# Replacements in a minibinder against a DUF3077 domain-containing protein

The target was a DUF3077 domain-containing protein from Gammaproteobacteria.

Target sequence: MTLTRADFHEQNQASACTEALRLFEQKAVLQGAWLNWVASQIYTLRPAAYASMVRRELSLLQESSEN

Starting binder sequence: SKIEEYLEILKILKEEYEKNEEKLKKIFSEEDFEKLKGFVYMYYLIVEMGAYDFLPGAYRKNLPEAIRIYKKVKKILN

A model of the two together, with the target as the first chain:
């Protein structure tokens, strides 16, 4: 019996959202450098599944703020 | 095609960084080396992690600087 993707997502959702908010809060500060900085931050996150969750949460934040 | 050119630049930068990191670090200013690493990490994010929703923004914001860094890498390694 192994942990499913849904179980991993549920266990890590709050953490990924918090990390995405941390990255998003730096957008106004870093301006033109922000996207590359985000890429470097996400690259250090482990495991890769968690990094992908953070990336997706950040994309949602960007979509929300551009409305 | 223009956005495809940006991706090709990122791919080349990633490949050259992985092959020549120490040489590039010695020759580039600290600022330009950090910019090079940023483009390499952007390649990882978009292509390896599949975050293609980041591509239009990265392209629009960063193409001129990516070209500048690309030209410097080619000059140093050729």
């Amino acid at each position: 019996m192994t942990l499913t993707r849904a179980d991993f997502h549920e266990q890590n959702q709050a953490s990924a959202c918090t990390e995405a908010l941390r990255l998003f809060e730096q957008k106004a500060v870093l301006q033109g450098a922000w996207l590359n900085w985000v890429a470097s931050q996400i690259y250090t996150l482990r495991p890769a599944a968690y990094a992908s969750m953070v990336r997706r949460e950040l994309s949602l934040l960007q979509e929300s703020s551009e409305n | 095609s223009k956005i495809e050119e940006y991706l090709e630049i990122l791919k080349i930068l990633k490949e050259e960084y992985e092959k020549n990191e120490e040489k590039l670090k010695k020759i580039f200013s600290e600022e330009d080396f950090e910019k090079l690493k940023g483009f390499v990490y952007m390649y990882y994010l978009i292509v390896e992690m599949g975050a293609y929703d980041f591509l239009p923004g990265a392209y629009r914001k960063n193409l001129p600087e990516a070209i500048r860094i690309y030209k410097k890498v080619k000059k140093i390694l050729n």

All structures and binding outcomes were predicted in silico rather than measured.

## Y41K

Carrying Y41K in binder helix 2, the modelled complex appeared more stable than the starting one. Lysine lay against target A39, S40 and Y43, as tyrosine had, so its own contacts did not explain the gain. Elsewhere, binder M42 reached target N36, F54 reached Q62 and M49 formed a backbone hydrogen bond with R55, while binder D53 and F54 lost their interactions with that arginine. This mutant became the working design.

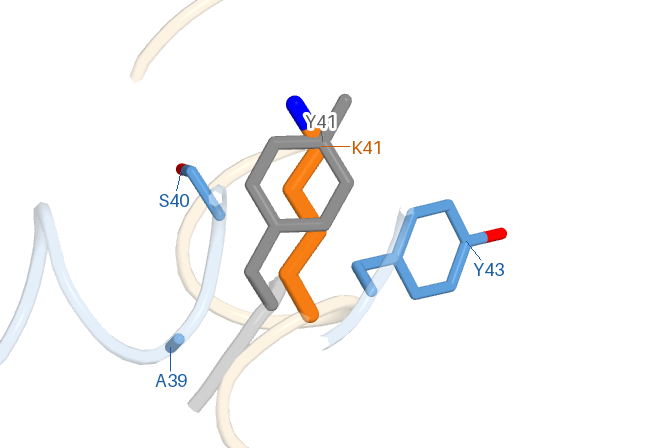
Y41K beside target A39, S40 and Y43, with the old side chain gray, the new one orange and target residues blue. Each close-up shows one of several predicted models, with close polar atoms joined by dashes; the text goes by what most predictions agree on, which may be fewer bonds.

## A58W

Predicted affinity after A58W, in helix 3, stood far below that of the working design. Alanine had only grazed target L35, and the mutant could not be placed reliably, suggesting too little room for an indole ring.

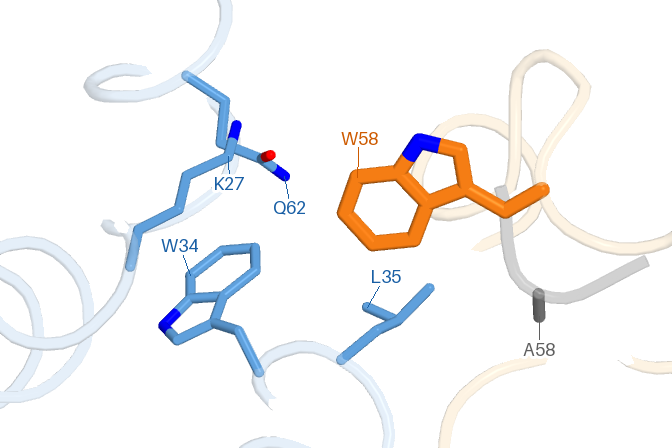
A58W laid onto the earlier pose, with target K27, W34, L35 and Q62.

## M49I

With M49I, in helix 2, the binder was predicted to grip the target better. Methionine had touched target A51 and S52 and made a backbone hydrogen bond with R55. Isoleucine instead rested against R55, which regained its salt bridge with binder D53. The shorter, branched side chain may have helped position the arginine. M49I was carried forward.

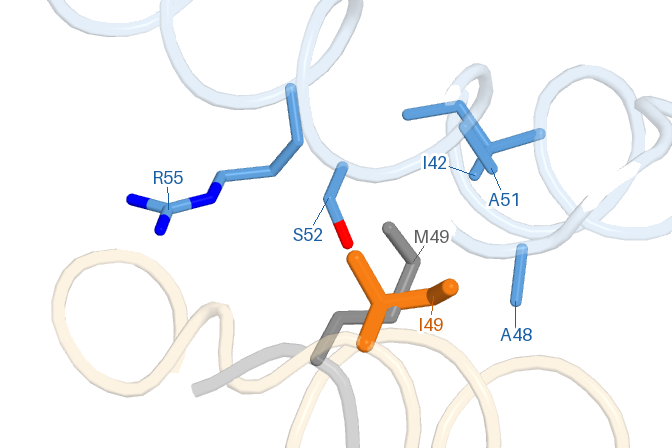
M49I with target I42, A48, A51, S52 and R55.

## K41Y

The binder was changed by the reversion K41Y, and predicted binding was impaired. Both side chains again met target A39, S40 and Y43. The preference for lysine thus persisted alongside binder I49, although the contacts gave no reason for it.

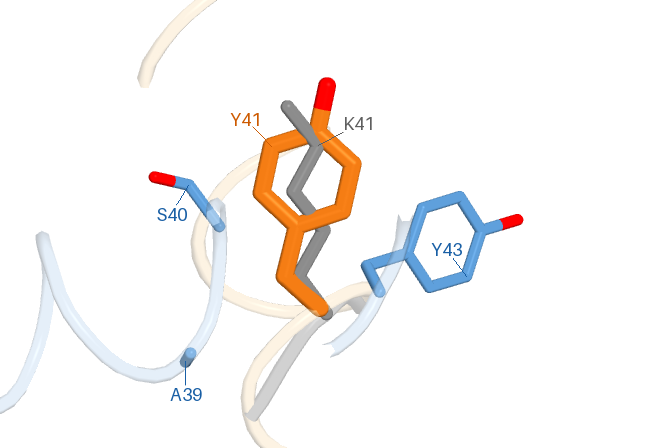
K41Y with target A39, S40 and Y43.

## D53T

Owing to D53T, in helix 3, the modelled complex weakened greatly. Aspartate had formed a salt bridge with target R55 and a hydrogen bond with S59, whereas neutral threonine scarcely reached S59. Losing both polar links probably accounted for the decline.

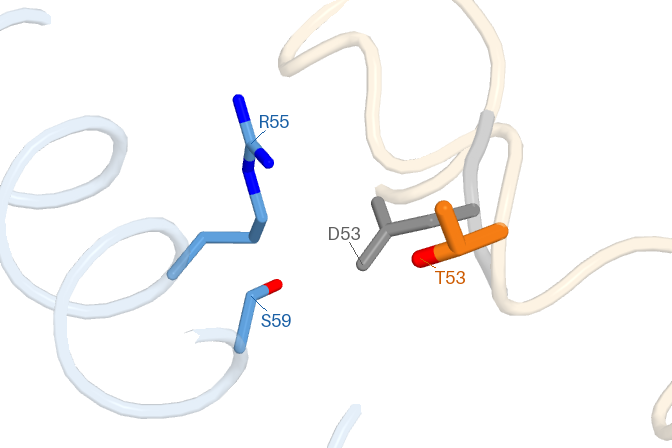
D53T with target R55 and S59.

## K41E

Carrying K41E, the computed complex appeared less stable than that of the working design. The binder adopted a different pose, in which residue 41 left target A39, S40 and Y43 for A51, S52 and R55. The glutamate formed a salt bridge with R55, which apparently did not compensate for the rearrangement.

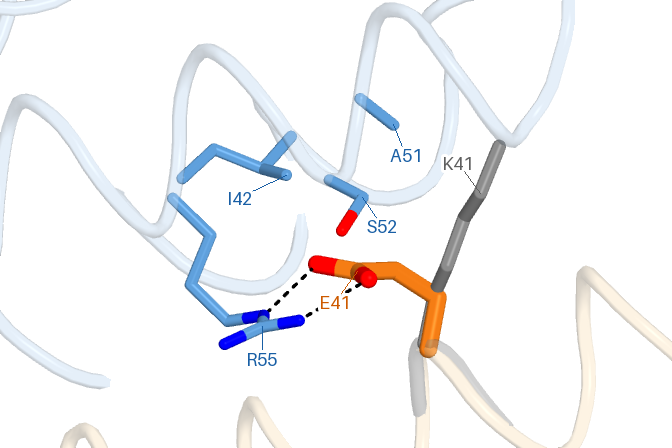
K41E with the old binder laid onto the new pose, beside target I42, A51, S52 and R55.

## N62E

Computed affinity after N62E, in helix 3, fell far below that of the working design. Both residues hydrogen-bonded to target N36, so the contacts left the loss unexplained. The added length or charge may have suited this site less than a compact, neutral amide.

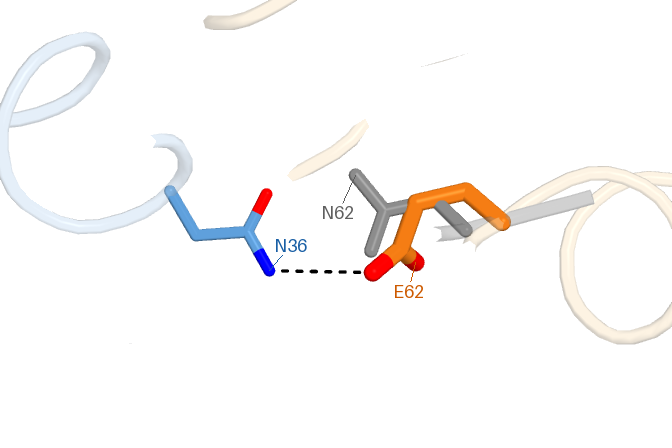
N62E with target N36.

## G50D

With G50D, in the loop between helices 2 and 3, the binder was expected to hold the target less well. Neither residue did more than brush target R55. Glycine allows backbone angles that other residues disfavor, so the cost may have arisen within the loop itself.

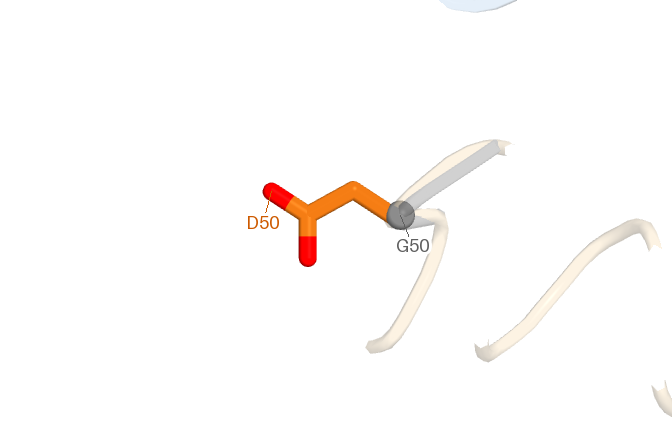
G50D, with no target residue close enough to be drawn.

## A51D

The same loop was changed by A51D, and a large predicted impairment followed. Binder A51 had rested against target R55, and the mutant had no dependable pose. Although aspartate can pair with arginine, this position may have been too confined for a carboxylate.

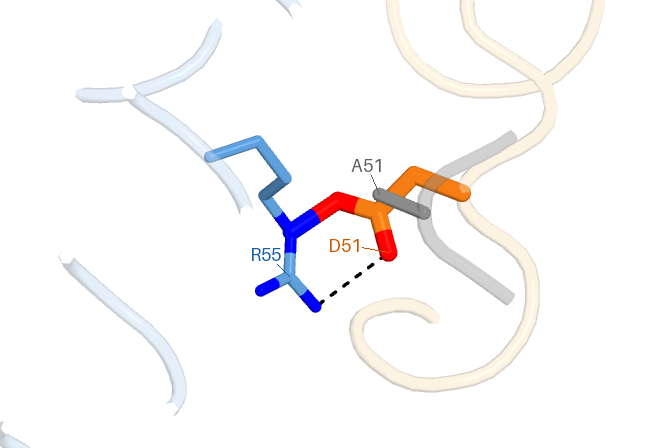
Binder A51D with target R55.

## D53H

Owing to D53H, the predicted complex weakened. Histidine kept the hydrogen bond to target S59 and added one to Q62, but gave up the R55 salt bridge. Neighboring binder F54 exchanged target L58 for W34. The hydrogen bonds may explain why histidine cost less than threonine.

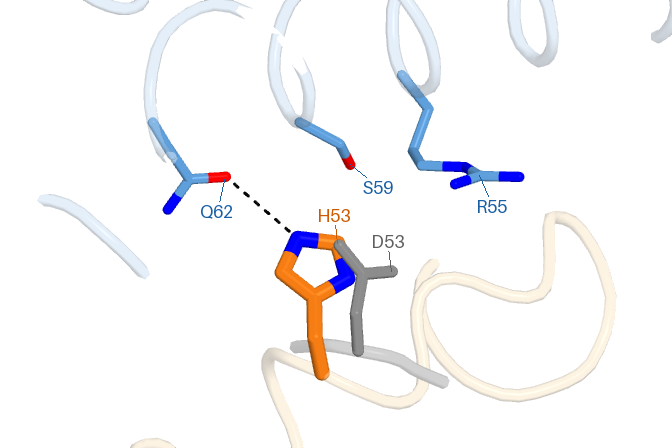
D53H with target R55, S59 and Q62.

## K41I

Carrying K41I, the modelled complex appeared far less stable than that of the working design. Lysine had spanned target A39, S40 and Y43, but no reliable arrangement emerged with isoleucine. Of the residues tried here, it alone branches at the β-carbon, a shape that may have fitted poorly.

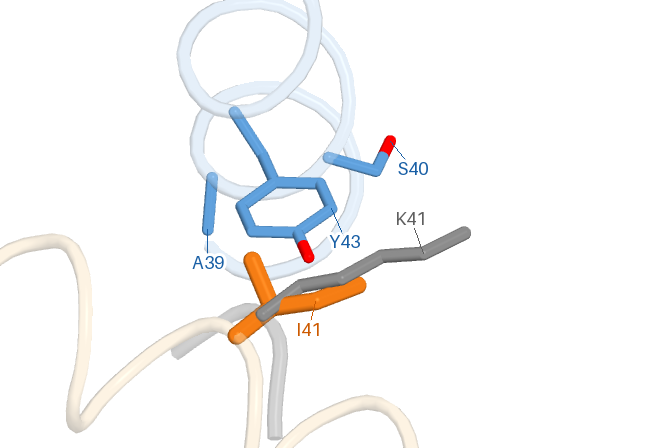
K41I with target A39, S40 and Y43.

## L45F

Predicted affinity after L45F, in helix 2, rose above that of the working design. Leucine had contacted target A39 and I42, and phenylalanine extended this to V38 and R55. Binder I49 also gained target I42, and binder F54 gained W34 and S59. The larger ring plausibly filled this mostly nonpolar patch more completely. L45F joined Y41K and M49I in the working design.

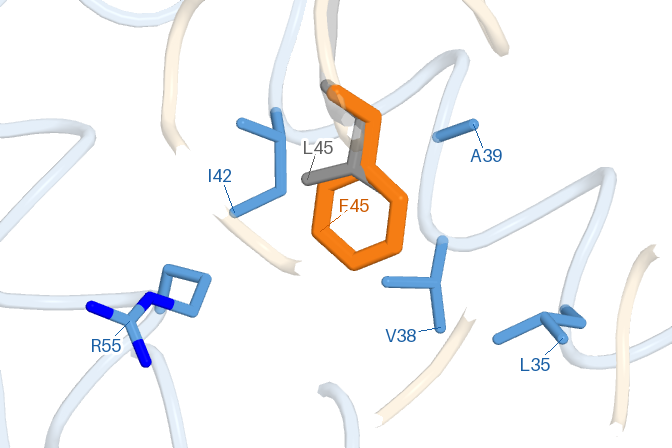
L45F with target L35, V38, A39, I42 and R55.

## A51V

With A51V, the binder's predicted grip was far worse. The loop alanine had sat against target R55, whereas the valine mutant could not be positioned with confidence. Together with A51D, this suggested a limit on size, whether the side chain was charged or nonpolar.

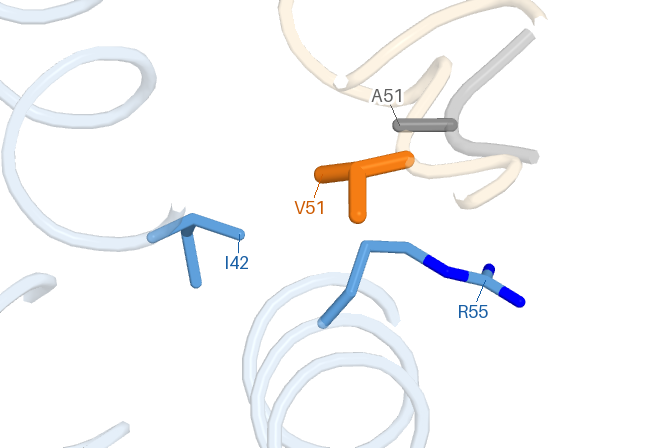
Binder A51V laid onto the earlier pose, with target I42 and R55.

## M42Q

Helix 2 was changed by M42Q, and computed binding was severely impaired. Methionine had lain across target L35, N36 and A39. Glutamine offered only a hydrogen bond to N36, while binder N62 lost its own bond to that residue. A polar group of similar length apparently could not replace the nonpolar packing.

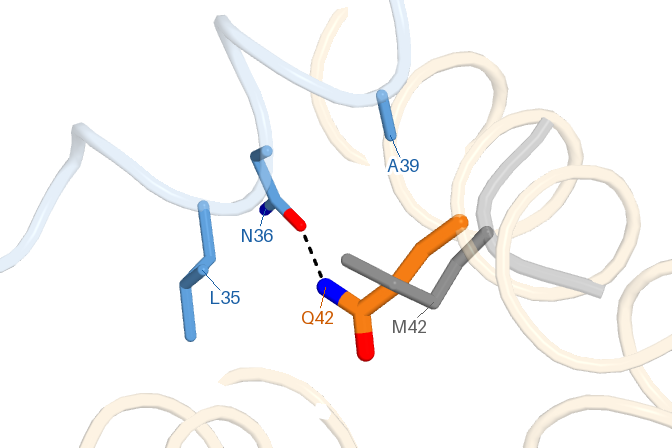
M42Q with target L35, N36 and A39.

## Y44R

Owing to Y44R, in helix 2, the modelled complex weakened sharply. Tyrosine had leaned on target Y43, and the mutant yielded no trustworthy pose. Loss of the aromatic pairing may have contributed, as may a positive charge near target R46.

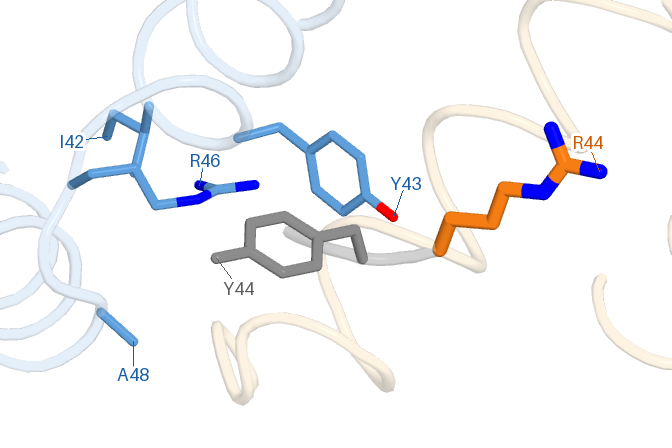
Y44R with target I42, Y43, R46 and A48.

## A58M

Carrying A58M, the predicted complex appeared much less stable than that of the working design. Methionine made fuller contact with target L35 than alanine had, but binder M42 lost target A39. As with tryptophan, added bulk here seemed to crowd the interface.

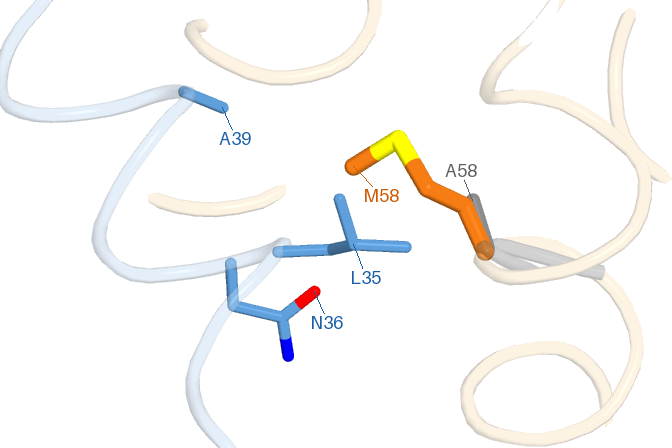
A58M with target L35, N36 and A39.

## M42A

Expected affinity after M42A stood far below that of the working design. Alanine no longer reached target L35 and only skimmed N36 and A39, while binder I49 lost target I42 and A51. Read with M42Q, this implied that the position needed both length and nonpolar character.

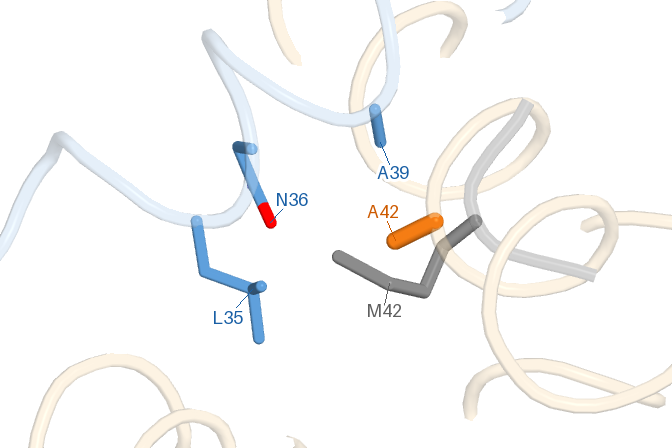
M42A with target L35, N36 and A39.

## Y41K, M49I and L45F combined

The best design carried Y41K, M49I and L45F. Its predicted binding was far better than that of the starting binder, and its interface was modelled with confidence.

Final binder sequence: SKIEEYLEILKILKEEYEKNEEKLKKIFSEEDFEKLKGFVKMYYFIVEIGAYDFLPGAYRKNLPEAIRIYKKVKKILN

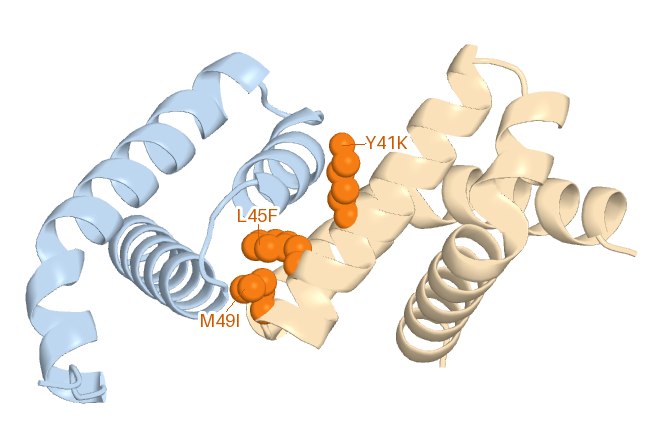
The final complex, with the target pale blue, the binder pale orange and side chains that differ from the start as orange spheres.

The predictions favored a nonpolar center on the binder: long M42 across target L35, N36 and A39, aromatic F45 against V38, A39, I42 and R55, and branched I49 against I42, A51 and R55. Binder F54, which was never varied, covered target W34, L35, L58, S59 and Q62.

Around this center, they favored lysine at binder position 41 and tyrosine at 44, both against target Y43, and a neutral asparagine at 62 for target N36. Aspartate was preferred at binder position 53, where it hydrogen-bonded to target S59; its salt bridge with R55 appeared in some models but not in the final one.

The predictions disfavored enlarging binder A51 or A58, shortening M42 or making it polar, placing arginine at 44 or isoleucine at 41, and introducing acidic residues at 41, 50, 51 or 62, even where target R55 lay nearby.